Interviewer: The target is a YbaB/EbfC family nucleoid-associated protein from Micromonosporaceae.

Its sequence is: MPSPEEFRQLADRVRRFTADTQSIRAEYDRAEVSGVSPDGAVRVTMRGGRIAGLDMDPSVLNHDNVYVANQVLAAIRRAEDQSAEFLGSRTAPMNDAVTEIRNFLR

The starting minibinder is: SRIERARELGGEEGEEVRRELRRLLRRNREHAEKLISYWERFAGGDVENPLEEYDKAFESAEKALADLEEILA

The predicted pose of the binder on its target:
Amino acid sequence: MPSPEEFRQLADRVRRFTADTQSIRAEYDRAEVSGVSPDGAVRVTMRGGRIAGLDMDPSVLNHDNVYVANQVLAAIRRAEDQSAEFLGSRTAPMNDAVTEIRNFLR
Amino acid sequence: SRIERARELGGEEGEEVRRELRRLLRRNREHAEKLISYWERFAGGDVENPLEEYDKAFESAEKALADLEEILA
């Protein structure tokens, strides 16, 4: 069983981890990322892992529905890629903290 | 601190404090594991990670840490 001093150190690490988790989650929930279609006419905006907006240049509507659907889907995929990259970049620094806490808990 | 008093106390009173301490330490371990689990789902891109469940795990961890701090003081 760990000493009282070891548990104080664990409590401090968990508190800091918790605060950082709250901050990163709040940042993720408010930050917007975008994906733009290959023709540049469609922009999808994501926030907190959800689609938050869709903007279309009227020129895309000069095409048939299959073309438009494909541009929208491409913009969505590109926005999803940006969202994943944002999340990965913000969460990667926490890997050492997770490892340290897990090692203590073993 | 209660931990310091437990180390100096003998008999039934000391045993009660040590038993309570073990109970709190087990709870804190469980909360830490739950919080890490929610973090890993979030970091892995689980957009369906429920905010309410996440907030409850977070609140439970903060309460457990506060209780532990009181014992360690």

All structures and binding effects here are computed predictions, not experimental measurements.

The first mutation is p.Pro50Gln, in binder helix 3, where the proline has no lasting contact with the target. Is it predicted to be beneficial, detrimental or neutral?

Designer: Beneficial, so this variant becomes the current lead. Gln50 also stays off the target, but elsewhere binder Glu48 gains a salt bridge to target Arg50, and binder Leu25 and Phe42 reach target Met1 and Thr91, respectively. Binder Tyr54 loses its packing against target Thr21. Any benefit seems indirect, perhaps because removing the rigid proline lets the start of the helix settle differently.

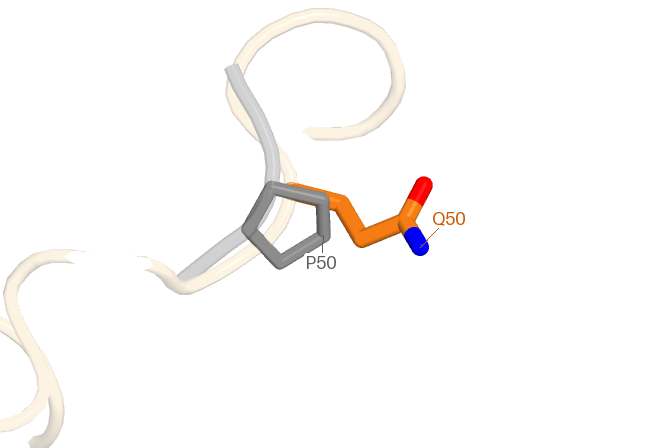
In close-ups the old side chain is gray, the new one orange and target residues blue, though none is near enough to draw for p.Pro50Gln. Dashes in these pictures mark polar contacts in a single prediction; the description keeps to bonds found in a majority of the models.

Interviewer: Binder Leu21, in helix 2, rests against target Met1. Should I expect p.Leu21Arg to leave binding intact, or change it?

Designer: Expect a large change for the worse, so Leu21 stays. No reliable bound arrangement emerges, leaving no new contacts to inspect. A long, charged side chain may be a poor match for the target's nonpolar N-terminal residues.

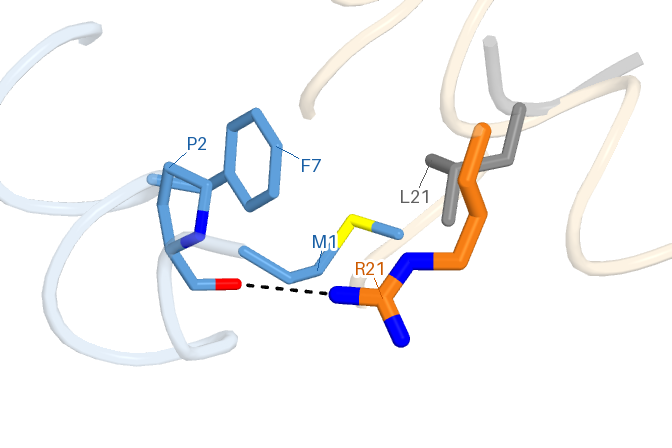
The p.Leu21Arg site, with target Met1, Pro2 and Phe7.

Interviewer: One turn along, binder Leu25 also touches target Met1. Does the p.Leu25Lys variant gain or lose affinity?

Designer: Neither; predicted affinity is about the same, and the current lead stands. The binder shifts, setting Lys25 against target Pro2 and binder Leu24 against target Phe7, while binder Leu21, Ile36 and Leu51 lose contacts. The gains and losses may roughly cancel.

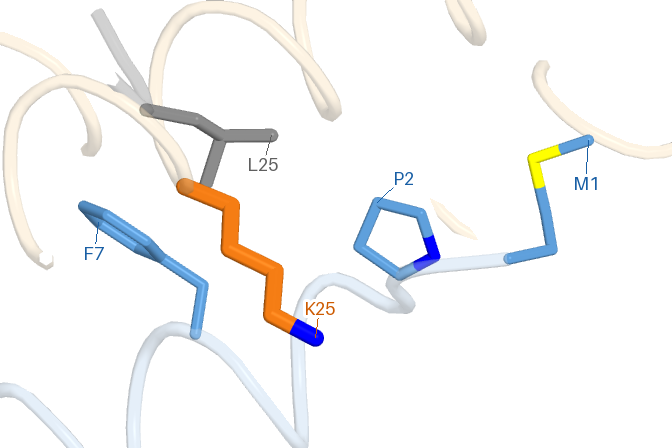
The p.Leu25Lys site, with target Met1, Pro2 and Phe7.

Interviewer: In helix 3, binder Leu51 lies against target Arg25, and binder Glu62 forms a salt bridge with target Arg15. Compared with the current lead, does p.Leu51Ile/p.Glu62Lys improve binding?

Designer: No, predicted binding is on a par, and neither mutation is kept. Ile51 hydrogen-bonds through its backbone to target Arg25, while Lys62 gives up the salt bridge and only grazes target Thr18. That bridge may be dispensable, although one mutation could be masking the other.

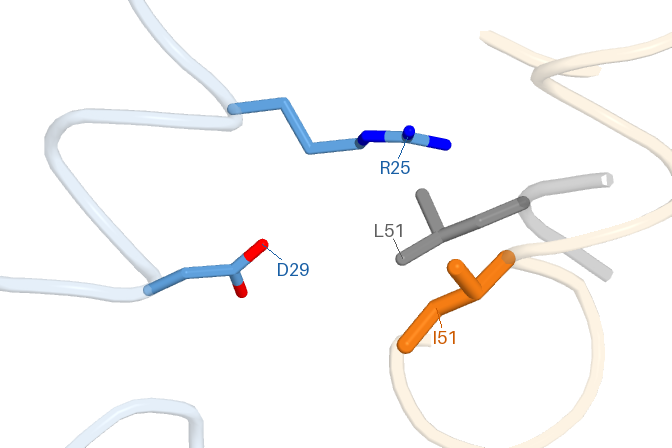
The p.Leu51Ile site, with target Arg25 and Asp29.

Interviewer: Binder Ala43, late in helix 2, sits against target Thr91. With p.Ala43Val, is binding increased, decreased or unchanged?

Designer: Sharply decreased in the prediction, so alanine stays. The variant cannot be placed on the target with confidence. Valine probably needs more room than this spot offers, and its branched side chain is also less suited to a helix.

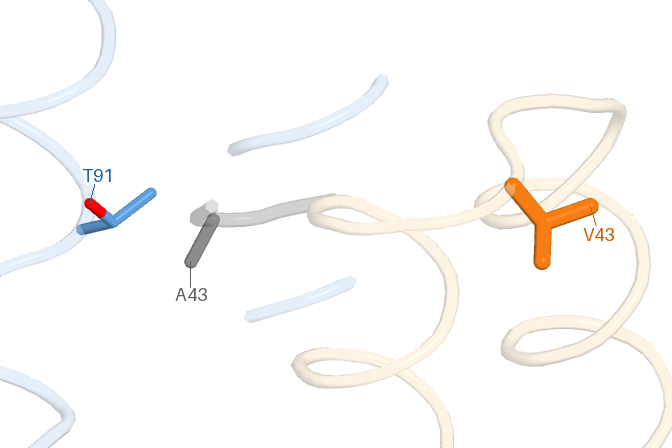
The p.Ala43Val variant laid onto the earlier pose, beside target Thr91.

Interviewer: Binder Trp39, in helix 2, touches target Phe17, Thr21, Ile24, Thr91 and Met94. Which label fits p.Trp39Leu: beneficial, detrimental or neutral?

Designer: Strongly detrimental to predicted binding, and it is dropped. No convincing complex is modelled. The broad tryptophan ring spans a largely nonpolar surface between two target helices, and leucine is probably too small to bridge it.

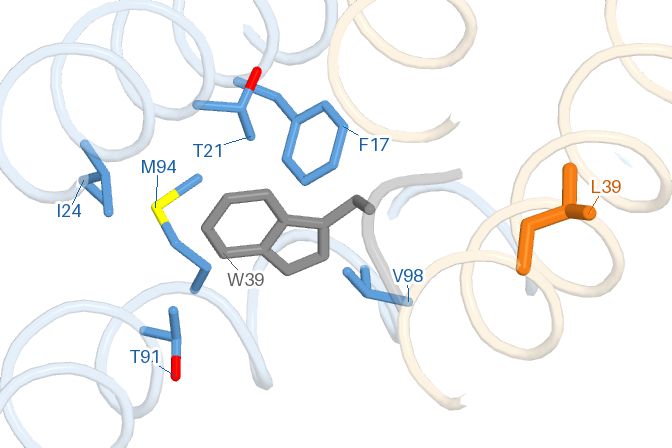
The p.Trp39Leu variant laid onto the earlier pose, with target Phe17, Thr21, Ile24, Thr91, Met94 and Val98.

Interviewer: In helix 3, binder Phe58 meets target Thr18 and Gln22, while binder Ala61 has no consistent partner. Would p.Phe58Leu/p.Ala61Ser leave binding intact, or change it?

Designer: It changes predicted binding for the better, and both mutations join the current lead. Leu58 keeps the same target partners and Ser61 brushes target Val14, though binder Leu51 loses touch with target Arg25. Leucine may fit this fairly polar patch more easily than a bulky ring, but neither mutation can be credited alone.

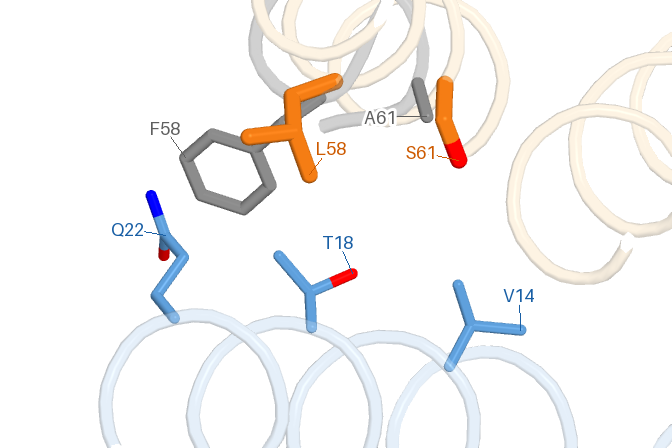
The p.Phe58Leu/p.Ala61Ser sites, with target Val14, Thr18 and Gln22.

Interviewer: Binder Asn28, in helix 2, makes no persistent target contact. Tell me whether p.Asn28Phe gains or loses affinity.

Designer: It loses predicted affinity, so Asn28 remains. The ring does reach target Leu10, Val14 and Leu105, and binder Leu35 replaces binder Ile36 against target Phe17. The added nonpolar contacts do not explain the loss, though the ring may disturb neighboring packing.

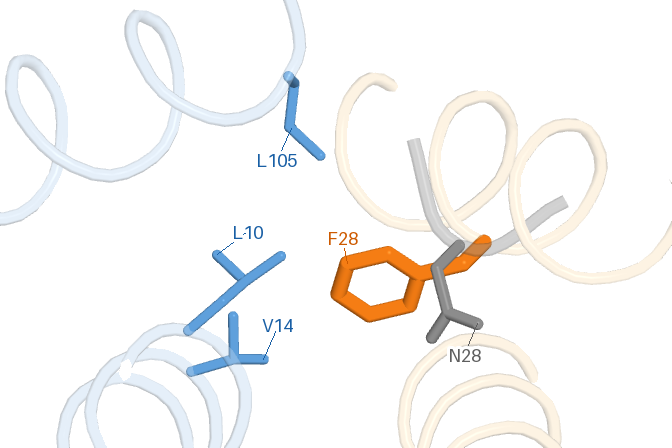
The p.Asn28Phe site, with target Leu10, Val14 and Leu105.

Interviewer: Binder Arg7, in helix 1, just reaches target Pro4. Binder Phe42, in helix 2, nestles against target Arg25, Tyr28 and Leu87. Does p.Arg7Met/p.Phe42Asp bind better than the current lead?

Designer: No, predicted binding declines steeply, and both mutations are discarded. There is no trustworthy pose to examine. Putting a short, charged aspartate where an aromatic ring meets tyrosine and leucine is the likelier cause, but the change at binder position 7 could contribute.

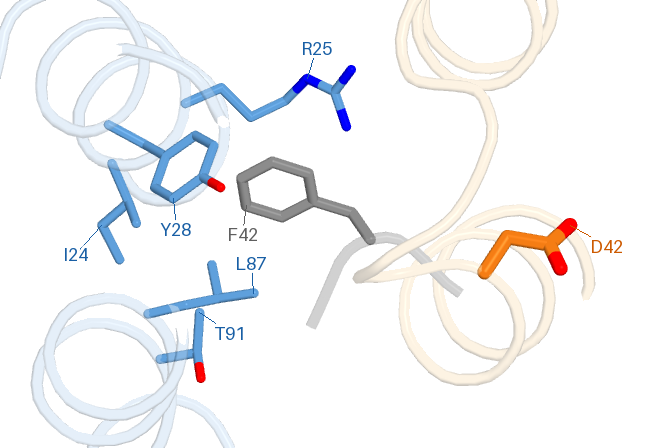
The p.Phe42Asp site laid onto the earlier pose, with target Ile24, Arg25, Tyr28, Leu87 and Thr91.

Interviewer: Binder Leu65, in helix 3, covers target Ala11, Val14 and Arg15. Classify binding after p.Leu65Asp as increased, decreased or unchanged.

Designer: Decreased, as modelled, so leucine is retained. Asp65 forms a salt bridge with target Arg15, but binder Glu62 and Glu69 lose theirs to the same arginine. The variant apparently sacrifices nonpolar packing to pair with a charge that already has partners.

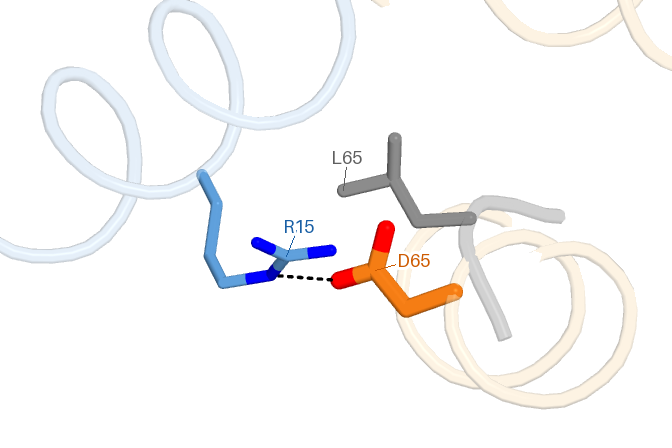
The p.Leu65Asp site and target Arg15, with the old binder laid onto the new pose.

Interviewer: Binder Leu25, in helix 2, now leans on target Pro2 and Phe7. Should I expect p.Leu25Val to preserve binding or alter it?

Designer: Expect it to alter binding for the better; this becomes the current lead. Val25 keeps only target Phe7, while binder Ala32 and Glu33 gain contact with target Leu105. The shorter side chain may let helix 2 seat more favorably. Since lysine is tolerated too, this position does not seem to need leucine's particular packing.

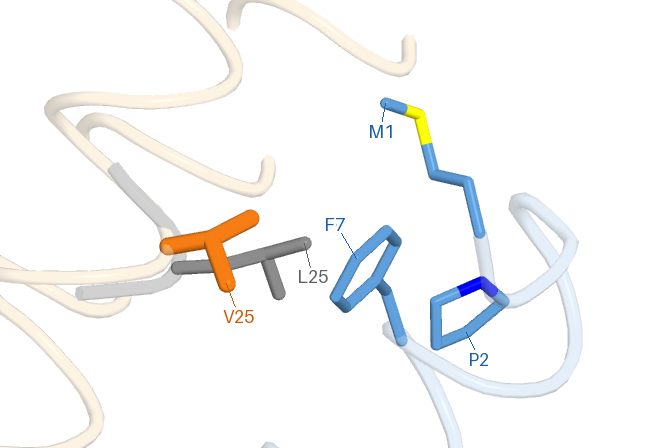
The p.Leu25Val site, with target Met1, Pro2 and Phe7.

Interviewer: Binder Gly44 ends helix 2 without any regular target contact. Is p.Gly44Ser beneficial, detrimental or neutral?

Designer: Detrimental in the prediction, so glycine stays. Ser44 finds no partner either, and binder Glu33 slips away from target Leu105. The contacts explain little. Glycine at a helix end often adopts backbone angles that other residues find costly, which may apply here.

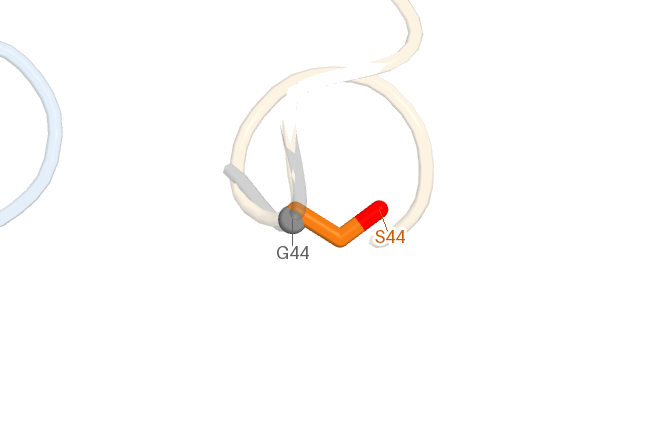
The p.Gly44Ser site, with no target residue close enough to draw.

Interviewer: In helix 3, binder Leu58 contacts target Thr18 and Gln22, while binder Ala64 has no steady partner. Does p.Leu58Trp/p.Ala64Val gain or lose affinity?

Designer: It loses a great deal of predicted affinity and is not carried forward. Trp58 keeps target Thr18 but loses Gln22, Val64 stays off the target, and binder Glu69 leaves target Ala11. Crowding at position 58 would fit the earlier gain when leucine replaces phenylalanine, but both comparisons include a second mutation, and valine could itself strain the helix.

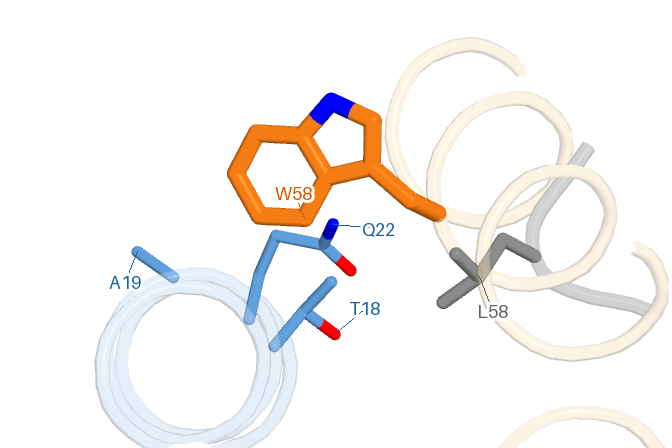
The p.Leu58Trp site, with target Thr18, Ala19 and Gln22.

Interviewer: Binder Glu70, late in helix 3, does not steadily engage the target. Does p.Glu70Ala improve on the current lead?

Designer: No, computed binding is comparable, and Glu70 is kept. Ala70 does not engage the target either, which probably explains the indifference. Binder Glu33 loses contact with target Leu105, here without evident cost.

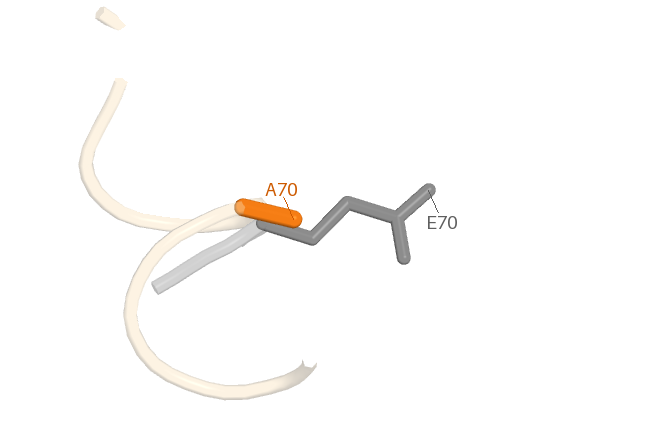
The p.Glu70Ala site, with no target residue near enough to show.

Interviewer: Binder Val47, in the loop before helix 3, touches target Tyr28 and Leu87. Binder Tyr54, within that helix, hydrogen-bonds to target Thr21 and lies along target Arg25. With p.Val47Lys/p.Tyr54Leu, is binding increased, decreased or unchanged?

Designer: Increased, by prediction, and both mutations enter the current lead. Lys47 has no lasting target contact, while Leu54 fits against target Thr21. Binder Ala32 and Leu35 gain target Val14 and Phe17, respectively, although binder Trp39, Phe42 and Leu68 give up some packing. Leucine may suit the threonine's methyl group while lysine faces solvent, but their contributions cannot be separated.

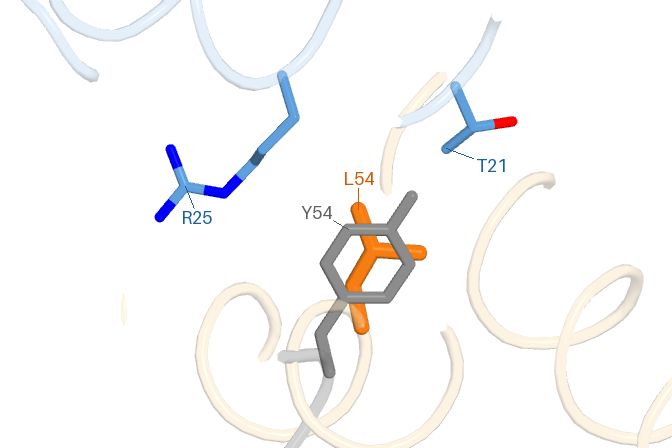
The p.Tyr54Leu site and target Thr21 and Arg25, with the old binder laid onto the new pose.

Interviewer: In this new background, binder Glu70 in helix 3 still lacks a target partner. Choose a label for p.Glu70Ala: beneficial, detrimental or neutral.

Designer: Neutral again in the prediction, so the current lead is unchanged. Alanine makes no stable contact, consistent with a position outside the interface.

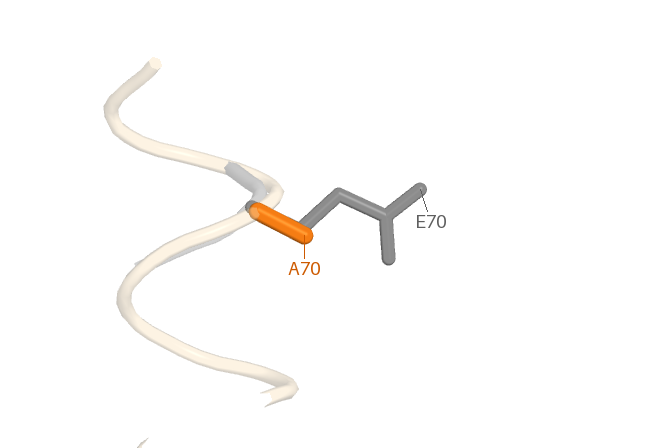
The p.Glu70Ala site, again with no target residue close enough to draw.

Interviewer: Which design is best overall?

Designer: The one carrying p.Leu25Val/p.Val47Lys/p.Pro50Gln/p.Tyr54Leu/p.Phe58Leu/p.Ala61Ser. It is predicted to bind far better than the start, with a confidently modelled interface.

Its sequence is: SRIERARELGGEEGEEVRRELRRLVRRNREHAEKLISYWERFAGGDKENQLEELDKALESSEKALADLEEILA

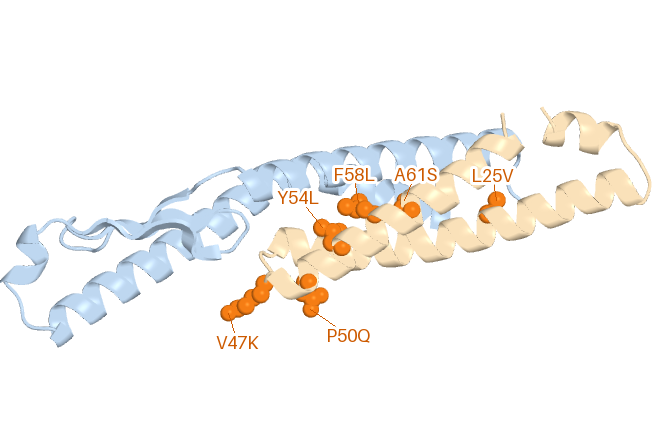
The whole final complex, with the target pale blue, the binder pale orange and side chains that differ from the start as orange spheres.

Interviewer: What does this target want from a binder?

Designer: The predictions favor a nonpolar face along binder helices 2 and 3, with carefully sized side chains. In helix 2, that means a large aromatic Trp39 against target Phe17 and Met94, probably an aromatic Phe42 against target Tyr28 and Leu87, and a small Ala43 against target Thr91. Aliphatic binder Leu21 and Val25 cover target Phe7. In helix 3, binder Leu54, Leu58 and Leu65 follow the target helix from Thr21 back to Ala11.

Polar contacts complete the modelled interface. Binder Ser61 hydrogen-bonds to target Thr18, and acidic binder residues pair with target arginines: Glu40 with Arg102, Glu48 with Arg50, Asp55 with Arg25, and Glu62 and Glu69 with Arg15. Off the interface, the predictions prefer binder Gly44 to serine and Gln50 to proline.

They disfavor shrinking binder Trp39, enlarging Ala43, placing phenylalanine at 28, or trading packing for charge at 21 and 65. Less certainly, they also argue against aspartate at binder position 42 and bulky rings at 58.